Antibody variants against a DUF2794 domain-containing protein

The starting design is an antibody Fv whose heavy chain (HC) lies mainly along the strands of a DUF2794 domain-containing protein, while its light chain (LC) rests on a helical face.

Target: MNMSPPSPFSAGQAPTQVAFDRREMAVILGLYGRMVAAGEWRDYGISMLSDMAVFSVFRRTAEHPLYRIEKRPRLRNRQGMYAVVGMDGQVLKRGQDLTSVLRVLERKLIRVVRPD

Starting design: VH: QVQLVESGGGVVQPGRSLRLSCAASGFTFSSYAMHWVRQAPGKGLEWVAVILSDGNSSYSVDSVKGRFTISRDNSKNTLFLQMNSLRAEDTAVYYCAKNKGPVSIFGAMDVWGQGTTVTVSS VL: QSVLTQPPSVSAAPGQKVTISCSGSSSNLRYLAASWYQQLPGTAPKLLIYDNNKRPSGIPDRFSGSKSGTSTTLGITGLQTGDEADYYCGTLDISLVAIVFGGGTKLTVL

Structure prediction before any mutation:
């Protein structure tokens, strides 16, 4: 029995990562900048994973994100590639168009008085 | 005690390649995004690229897209810039710089190396 | 051609104060945090101001920053001859998805 060691190529290739492209990042950062200027958000983080990309938004330190903006290409032809997720993990909005999905967060920016 | 040391600069002809290295010490390298910034002789600062802390994604200035690749080896605390198809306008001192915060990647740069010089002479 | 515009030079006598302006746009300084860097002759840049008006540890309080509208300003009081340097503003540009710097301002202390 001749067991050759595995080829270096069989072990070394990282999975393709999901990323926000330049246009998507510009849309997200535009919203982020307005929310920071309004005093709502303070910091952000970005994660690029094999099945999704995540833009996390923080009010204070990075321990618990306030919101996550997710891109999941696998869902493009199903429930929608983009989502906003709240602190509890609940999907606040999902859809195919990033700008439309982000409107759930823009409504919080332009709120005048919270209803009783 | 945070320190960044660049190397790999030199004099090359247009169309050739160079690989820059930046050795990091005194902080948890794998927790921070890292930047390359360049400065042409007698000119101002130009941001070149950033790589996320885990090495999986990067962003760069349009003028170097397709020619320069930023990468990192977190096990060796080393940042790299592979520069291909070099042009005269790439002549500069190249600095590596640490992103100040561990969470955001387009933050202020709080620690800089002393730079390595790349001269592309035609 | 810098995305951020700074005066090319300023000067003042020791002990005086000076401000350095930096003008941007709605794609950068209107919404995003400004930073300032000092570059002494023959040295690497050093962070002076981050998050519009905060100083890193070791930066004396005679250095200050502010941001209003699409502009940021670096203030230096009690000028010393050791302050003679080039000064750069920087921020994130939304449409470029890139960090941008001003063209730099040379401060001369006479």
């Amino acid at each position: 029995m001749n067991m050759s060691p595995p080829s270096p190529f069989s072990a070394g290739q990282a999975p393709t990562q999901v990323a926000f492209d330049r246009r998507e990042m510009a849309v997200i950062l535009g919203l982020y900048g307005r929310m920071v200027a309004a005093g709502e958000w303070r910091d952000y983080g970005i994660s690029m994973l094999s099945d999704m990309a995540v833009f996390s938004v923080f009010r204070r330190t990075a321990e618990h994100p306030l919101y996550r903006i997710e891109k999941r290409p696998r869902l493009r032809n199903r429930q929608g590639m983009y989502a906003v997720v709240g602190m509890d993990g609940q999907v606040l909005k999902r859809g195919q168009d990033l700008t439309s999905v982000l409107r759930v967060l823009e409504r919080k920016l332009i709120r005048v008085v919270r209803p009783d | 005690q945070v320190q960044l040391v660049e190397s790999g600069g030199g004099v090359v002809q247009p169309g050739r390649s160079l690989r820059l290295s930046c050795a990091a010490s005194g902080f948890t390298f794998s927790s921070y995004a890292m930047h390359w910034v360049r400065q042409a002789p007698g000119k101002g600062l130009e941001w070149v690229a950033v790589i996320l802390s885990d090495g999986n994604s990067s962003y760069s200035v349009d003028s170097v897209k397709g020619r320069f690749t930023i990468s990192r080896d977190n096990s060796k605390n080393t940042l790299f810039l592979q520069m291909n198809s070099l042009r005269a306008e790439d002549t500069a001192v190249y600095y590596c710089a640490k992103n100040k915060g561990p969470v955001s990647i387009f933050g202020a740069m709080d620690v800089w190396g002393q730079g390595t010089t790349v001269t592309v002479s035609s | 051609q810098s995305v951020l515009t700074q005066p090319p030079s300023v000067s003042a006598a020791p002990g005086q104060k000076v401000t350095i302006s930096c003008s941007g746009s709605s794609s950068n300084l209107r919404y995003l945090a400004a930073s300032w860097y000092q570059q002494l002759p023959g040295t690497a840049p050093k962070l002076l101001i981050y998050d519009n008006n905060k100083r890193p540890s070791g930066i004396p309080d005679r250095f200050s920053g502010s941001k209003s509208g699409t502009s940021t300003t670096l203030g230096i009081t009690g000028l010393q001859t050791g302050d003679e340097a080039d000064y750069y503003c920087g921020t994130l540009d939304i449409s470029l998805v890139a960090i941008v710097f001003g063209g730099g301002t040379k401060l001369t202390v006479l």

Numbering runs sequentially along each chain, not by an antibody scheme, and residues without an HC or LC label belong to the target. CDR-H3 meets Asp43, Tyr44, Ile46 and Phe58, and CDR-H2 reaches Gln17, Met25, Ile46 and Met48. The LC loops cover the helical stretch from Arg22 to Arg34. All structures and binding effects here are computed, not measured. Each variant is compared with its parent, the best design so far.

1. What does HC V103R do in CDR-H3, where valine lies against Asp43, Tyr44 and Phe58? Prediction: The variant is expected to be a much stronger binder and becomes the parent. Arginine gives up Tyr44, keeps the other neighbours and forms a salt bridge with Asp43. Charge pairing probably helps, although the bridge does not appear in every model.

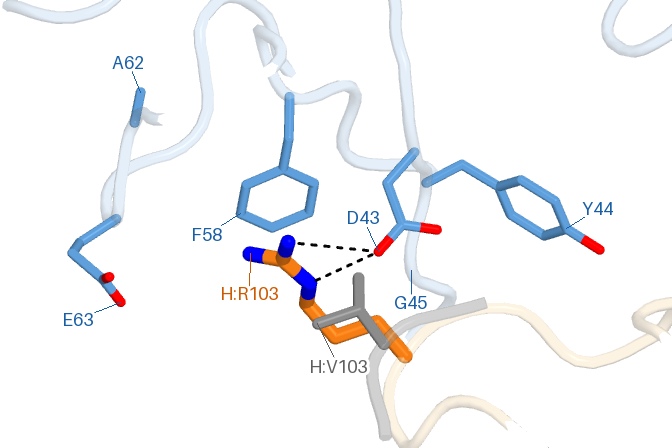
HC V103R near Asp43, Tyr44 and Phe58, with the old side chain gray, the new one orange and target residues blue. Here and below, any dashes link polar atoms that lie close in one sampled model; the text counts only contacts that most of the models share.

2. How do HC I105F and LC I94V fare together? HC Ile105 touches Ile46 and makes a backbone hydrogen bond to Tyr44, while LC Ile94, in CDR-L3, covers Ala26, Leu29 and Gly30. Prediction: A weaker binder is expected, so the parent stays. Phenylalanine adds packing against Met25 and Tyr44, but valine loses Ala26 and HC Leu52 leaves Met48. Either change could be responsible.

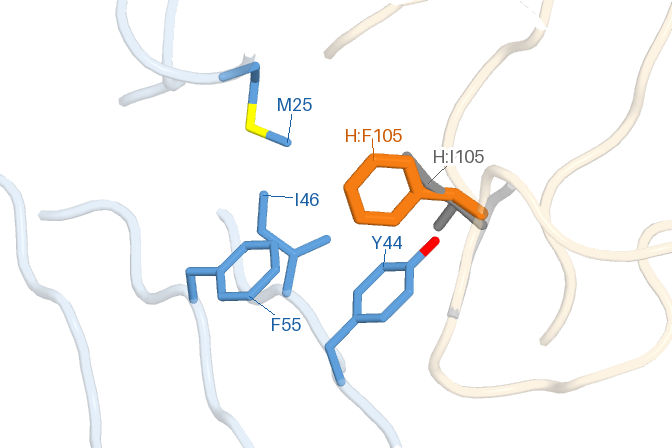
HC I105F beside target Met25, Tyr44 and Ile46.

3. What about HC Y59H in CDR-H2, where tyrosine hydrogen-bonds to the Phe20 backbone and leans on Met25? Prediction: This is expected to be a much weaker binder and is set aside. Histidine holds no steady contact with the target, probably because it lacks tyrosine's reach.

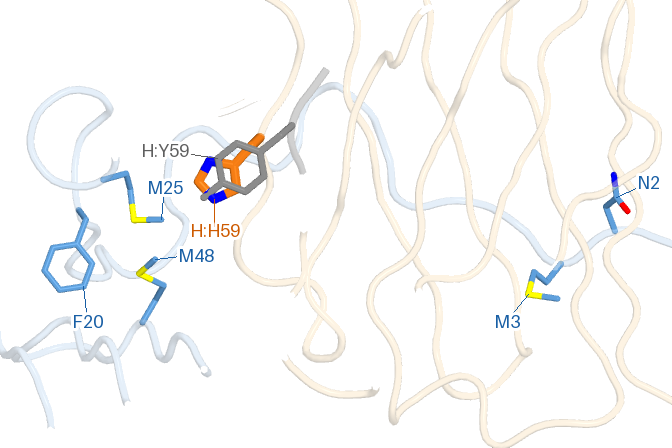
HC Y59H with target Phe20, Met25 and Met48.

4. What follows from LC I94Y, which replaces the isoleucine over Ala26, Leu29 and Gly30? Prediction: Expected to be a stronger binder, this variant becomes the parent. Tyrosine keeps Leu29 and Gly30 but not Ala26, and LC Leu32 now reaches Gly33. Removing a side chain that branches near the backbone may let the LC loops settle better against the helix.

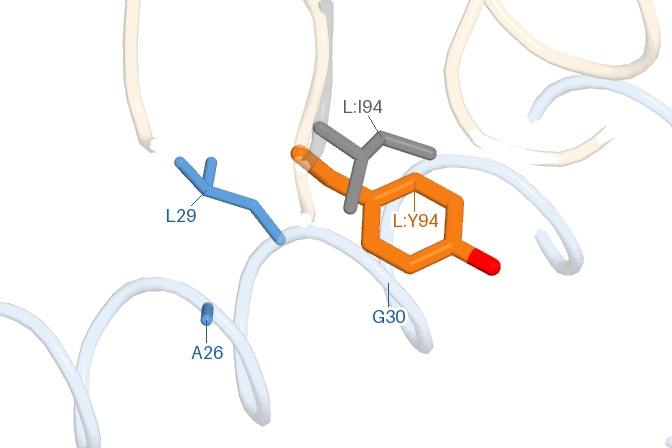
LC I94Y against target Ala26, Leu29 and Gly30.

5. What happens with LC Y31F in CDR-L1, where tyrosine lies across Gly33, Arg34 and Ala37? Prediction: Binding is expected to be about the same, and the parent is kept. Phenylalanine covers the same helical patch, suggesting that the hydroxyl adds little.

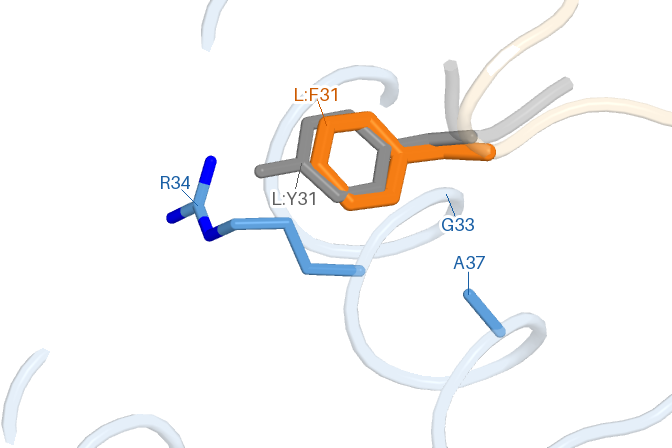
LC Y31F beside target Gly33, Arg34 and Ala37.

6. How does HC Y59K fare, replacing the tyrosine that meets the Phe20 backbone and Met25? Prediction: A much weaker binder is expected, and tyrosine stays. The model cannot place this variant reliably, so its contacts are uncertain. A flexible, charged chain is plausibly a poor substitute for a rigid ring tipped with a hydroxyl.

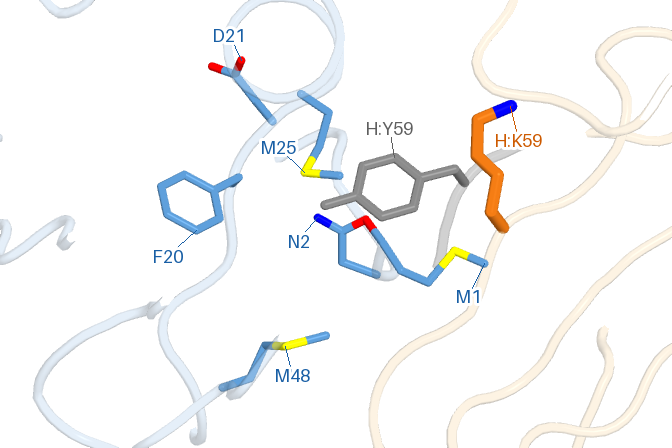
HC Y59K with target Phe20, Asp21 and Met25.

7. What comes of pairing HC L52Y with HC I105V? HC Leu52, in CDR-H2, rests on Ile46 and Met48, while HC Ile105 touches Ile46 and bonds to Tyr44. Prediction: The pair is expected to make a much weaker binder and is dropped. Tyrosine retains leucine's partners, and valine keeps the backbone hydrogen bond but loses Ile46. Lost hydrophobic packing, the bulkier ring or both may be the cause.

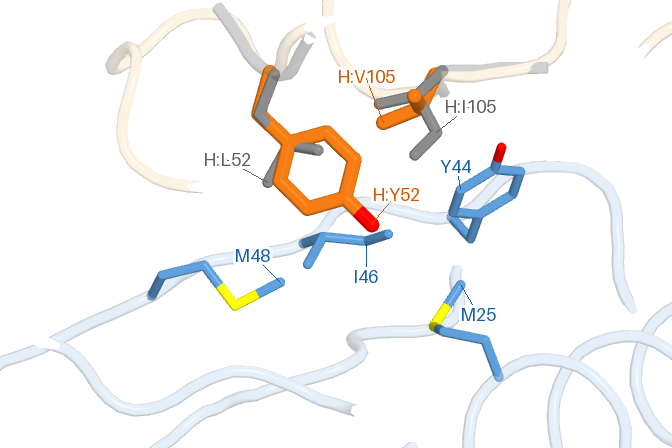
HC L52Y and HC I105V around target Tyr44, Ile46 and Met48.

8. What do HC S57F and LC Y94W do? The serine, in CDR-H2, touches Met48, and the tyrosine covers Leu29 and Gly30. Prediction: The variant is expected to be a comparable binder, so the parent stands. Phenylalanine meets Ala19 as well as Met48, tryptophan keeps tyrosine's partners, and HC Asn56 gains a backbone hydrogen bond to Gln17. The added contacts bring no evident net benefit.

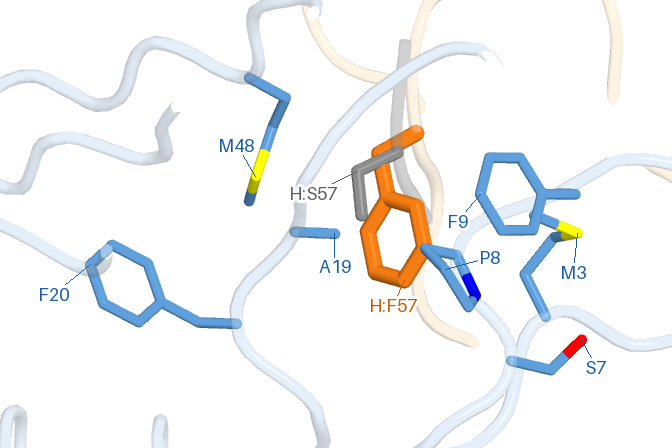
HC S57F near target Ala19, Phe20 and Met48.

9. What if HC S57G accompanies HC S104A? HC Ser57 touches Met48, while HC Ser104, in CDR-H3, lies against Tyr44 with a hydrogen bond between their backbones. Prediction: A stronger binder is expected, and both changes are carried forward. Glycine only grazes Met48, which HC Tyr59 now reaches, and alanine preserves the Tyr44 contacts. Glycine may make room for that tyrosine, but neither change can be credited alone.

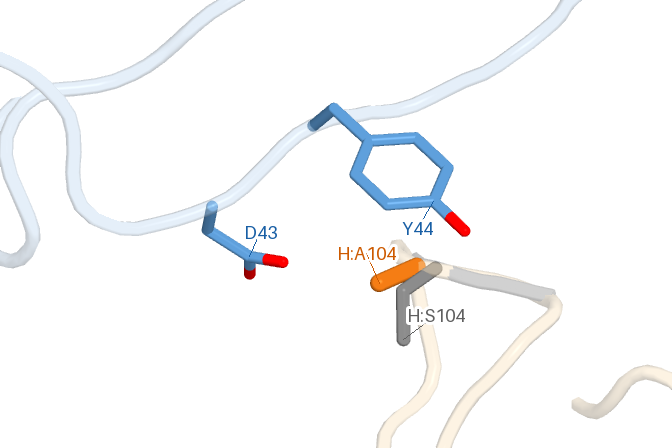
HC S104A beside target Asp43 and Tyr44.

10. How do HC R103H and HC F106V affect CDR-H3? The arginine lies against Asp43 and Phe58, while the phenylalanine touches Leu29 and makes a backbone hydrogen bond to Tyr44. Prediction: This variant is expected to be a much weaker binder and is not kept. Histidine hydrogen-bonds to Asp43 and both new residues touch Tyr44, but valine misses Leu29. The pose shifts, parting HC Tyr59 from Met48 and HC Ile105 from Ile46. Losing a dependable positive charge and a large hydrophobic ring could both contribute.

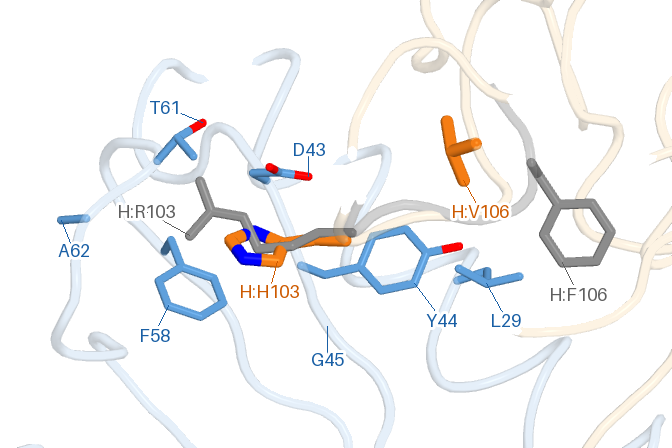
HC R103H and HC F106V among target Leu29, Asp43, Tyr44 and Phe58.

11. What does LC Y94A do where tyrosine covers Leu29 and Gly30? Prediction: Little change in binding is expected, and tyrosine is retained. Alanine touches only Leu29, which LC Val97 now also meets. The ring appears dispensable, so the gain in variant 4 may owe more to removing isoleucine.

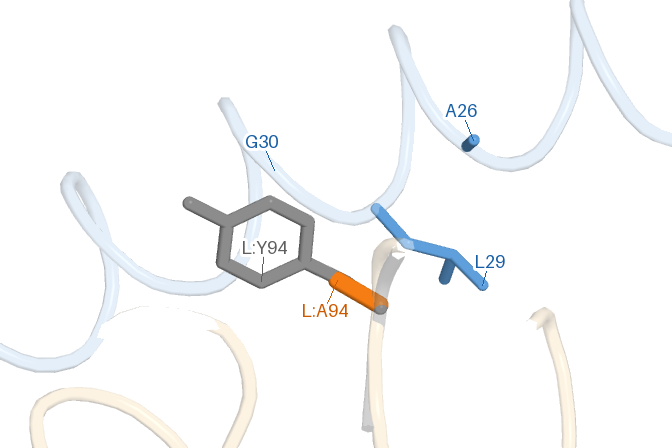
LC Y94A with target Ala26, Leu29 and Gly30.

12. What about LC K54R in CDR-L2, where lysine sits near the like charge of Arg60? Prediction: The variant is expected to bind about as well as the parent, which stays. The new arginine lies near Arg42 instead, apparently trading one repulsion for another.

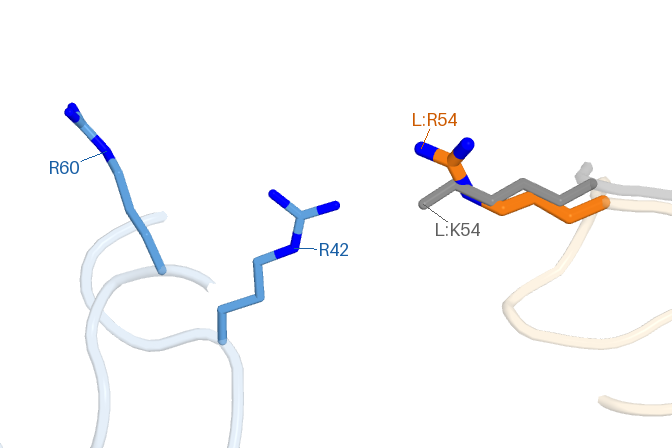
LC K54R near target Arg42 and Arg60.

13. How do HC A104V and LC Y94M fare? The alanine touches Tyr44 and pairs with its backbone, while the tyrosine covers Leu29 and Gly30. Prediction: A weaker binder is expected, so neither is adopted. The new residues keep those contacts, and valine adds Asp43. The pose shifts, however: HC Arg103 gains Tyr44 and LC Val97 gains Leu29, while HC Phe106 loses Leu29 and LC Leu32 loses Gly33. Branched valine may crowd the strand, though its effect is not isolated.

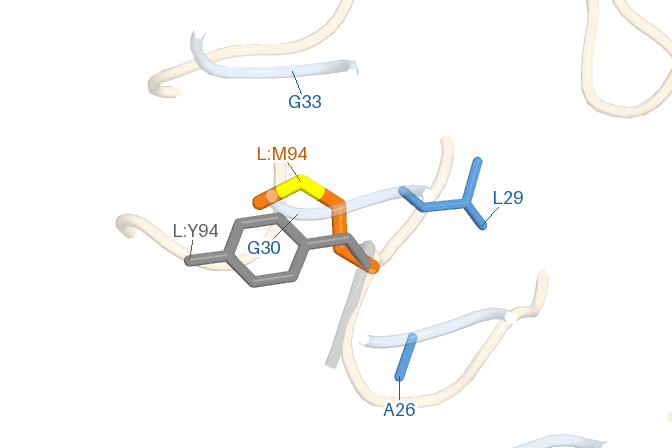
LC Y94M beside target Leu29, Gly30 and Gly33.

14. What happens with HC G57L, where glycine just brushes Met48? Prediction: This is expected to be a weaker binder, and glycine remains. Leucine reaches Ile46 and Met48, but the pose moves and HC Tyr59 loses Met48. A side chain here may compete with that tyrosine for the methionine.

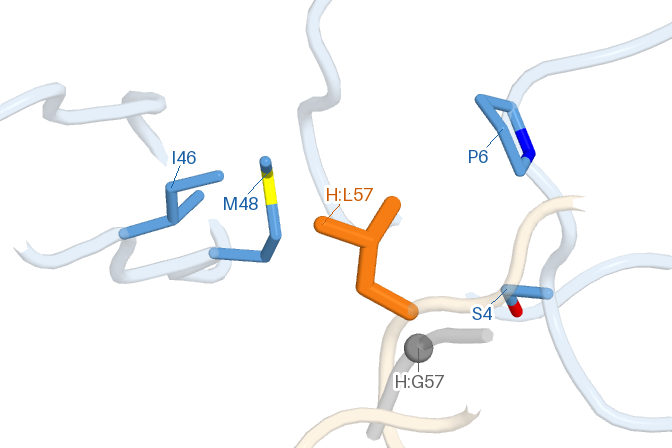
HC G57L against target Ile46 and Met48.

15. What results from HC L52Y with LC L96A? HC Leu52 rests on Ile46 and Met48, and LC Leu96, in CDR-L3, makes a backbone hydrogen bond to Arg22. Prediction: Expected to be a much weaker binder, the variant is set aside. Tyrosine touches Ile46 and bonds to its backbone but loses Met48, while alanine scarcely meets Arg22. Both variants containing HC Tyr52 fare badly, which casts suspicion on it, though each carries a second change.

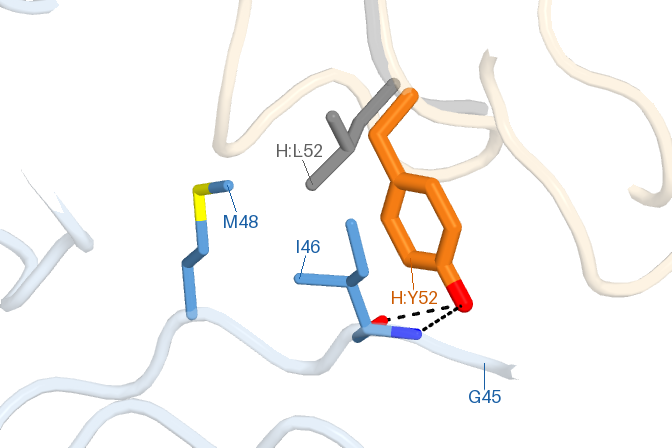
HC L52Y with target Gly45, Ile46 and Met48.

16. What do HC A104S and LC Y94S do, replacing the alanine paired with Tyr44 and the tyrosine over Leu29 and Gly30? Prediction: A similar binder is expected, and the parent holds. HC Ser104 keeps the Tyr44 contacts, and LC Ser94 touches only Leu29. This hints, without proof, that glycine matters more than alanine in variant 9.

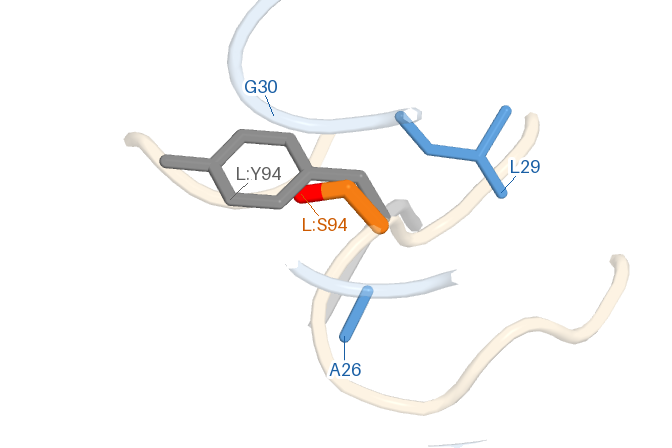
LC Y94S near target Ala26, Leu29 and Gly30.

The best design overall is variant 9, which carries HC S57G, HC V103R, HC S104A and LC I94Y. Its interface is modelled with confidence, and it is expected to be a much stronger binder than the start.

Final design: VH: QVQLVESGGGVVQPGRSLRLSCAASGFTFSSYAMHWVRQAPGKGLEWVAVILSDGNGSYSVDSVKGRFTISRDNSKNTLFLQMNSLRAEDTAVYYCAKNKGPRAIFGAMDVWGQGTTVTVSS VL: QSVLTQPPSVSAAPGQKVTISCSGSSSNLRYLAASWYQQLPGTAPKLLIYDNNKRPSGIPDRFSGSKSGTSTTLGITGLQTGDEADYYCGTLDYSLVAIVFGGGTKLTVL

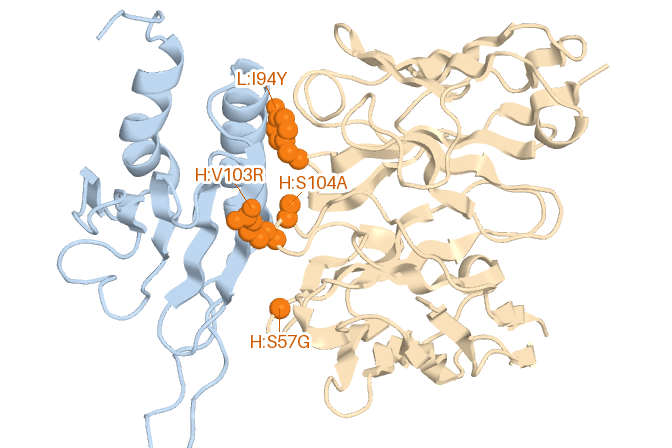
The final complex, with the target pale blue, the binder pale orange and side chains that differ from the start as orange spheres.

Along the target's strands, the predictions favor arginine at HC 103 beside Asp43, and a small residue at HC 104 pairing with the Tyr44 backbone. They also favor keeping hydrophobic HC Leu52 and HC Ile105 on Ile46, and HC Phe106 on helical Leu29, though that evidence comes from paired changes. HC 59 does best as tyrosine, linking Phe20, Met25 and Met48, with glycine nearby at HC 57.

The helical face is more tolerant: LC 31 accepts tyrosine or phenylalanine, and LC 94 accepts tyrosine or alanine, with isoleucine less suitable. The predictions argue against histidine or lysine at HC 59 and leucine at HC 57, and less certainly against tyrosine at HC 52 and valine at HC 104. Above all, they favor preserving the packing around Leu29, Ile46 and Met48 over adding bulk that displaces it.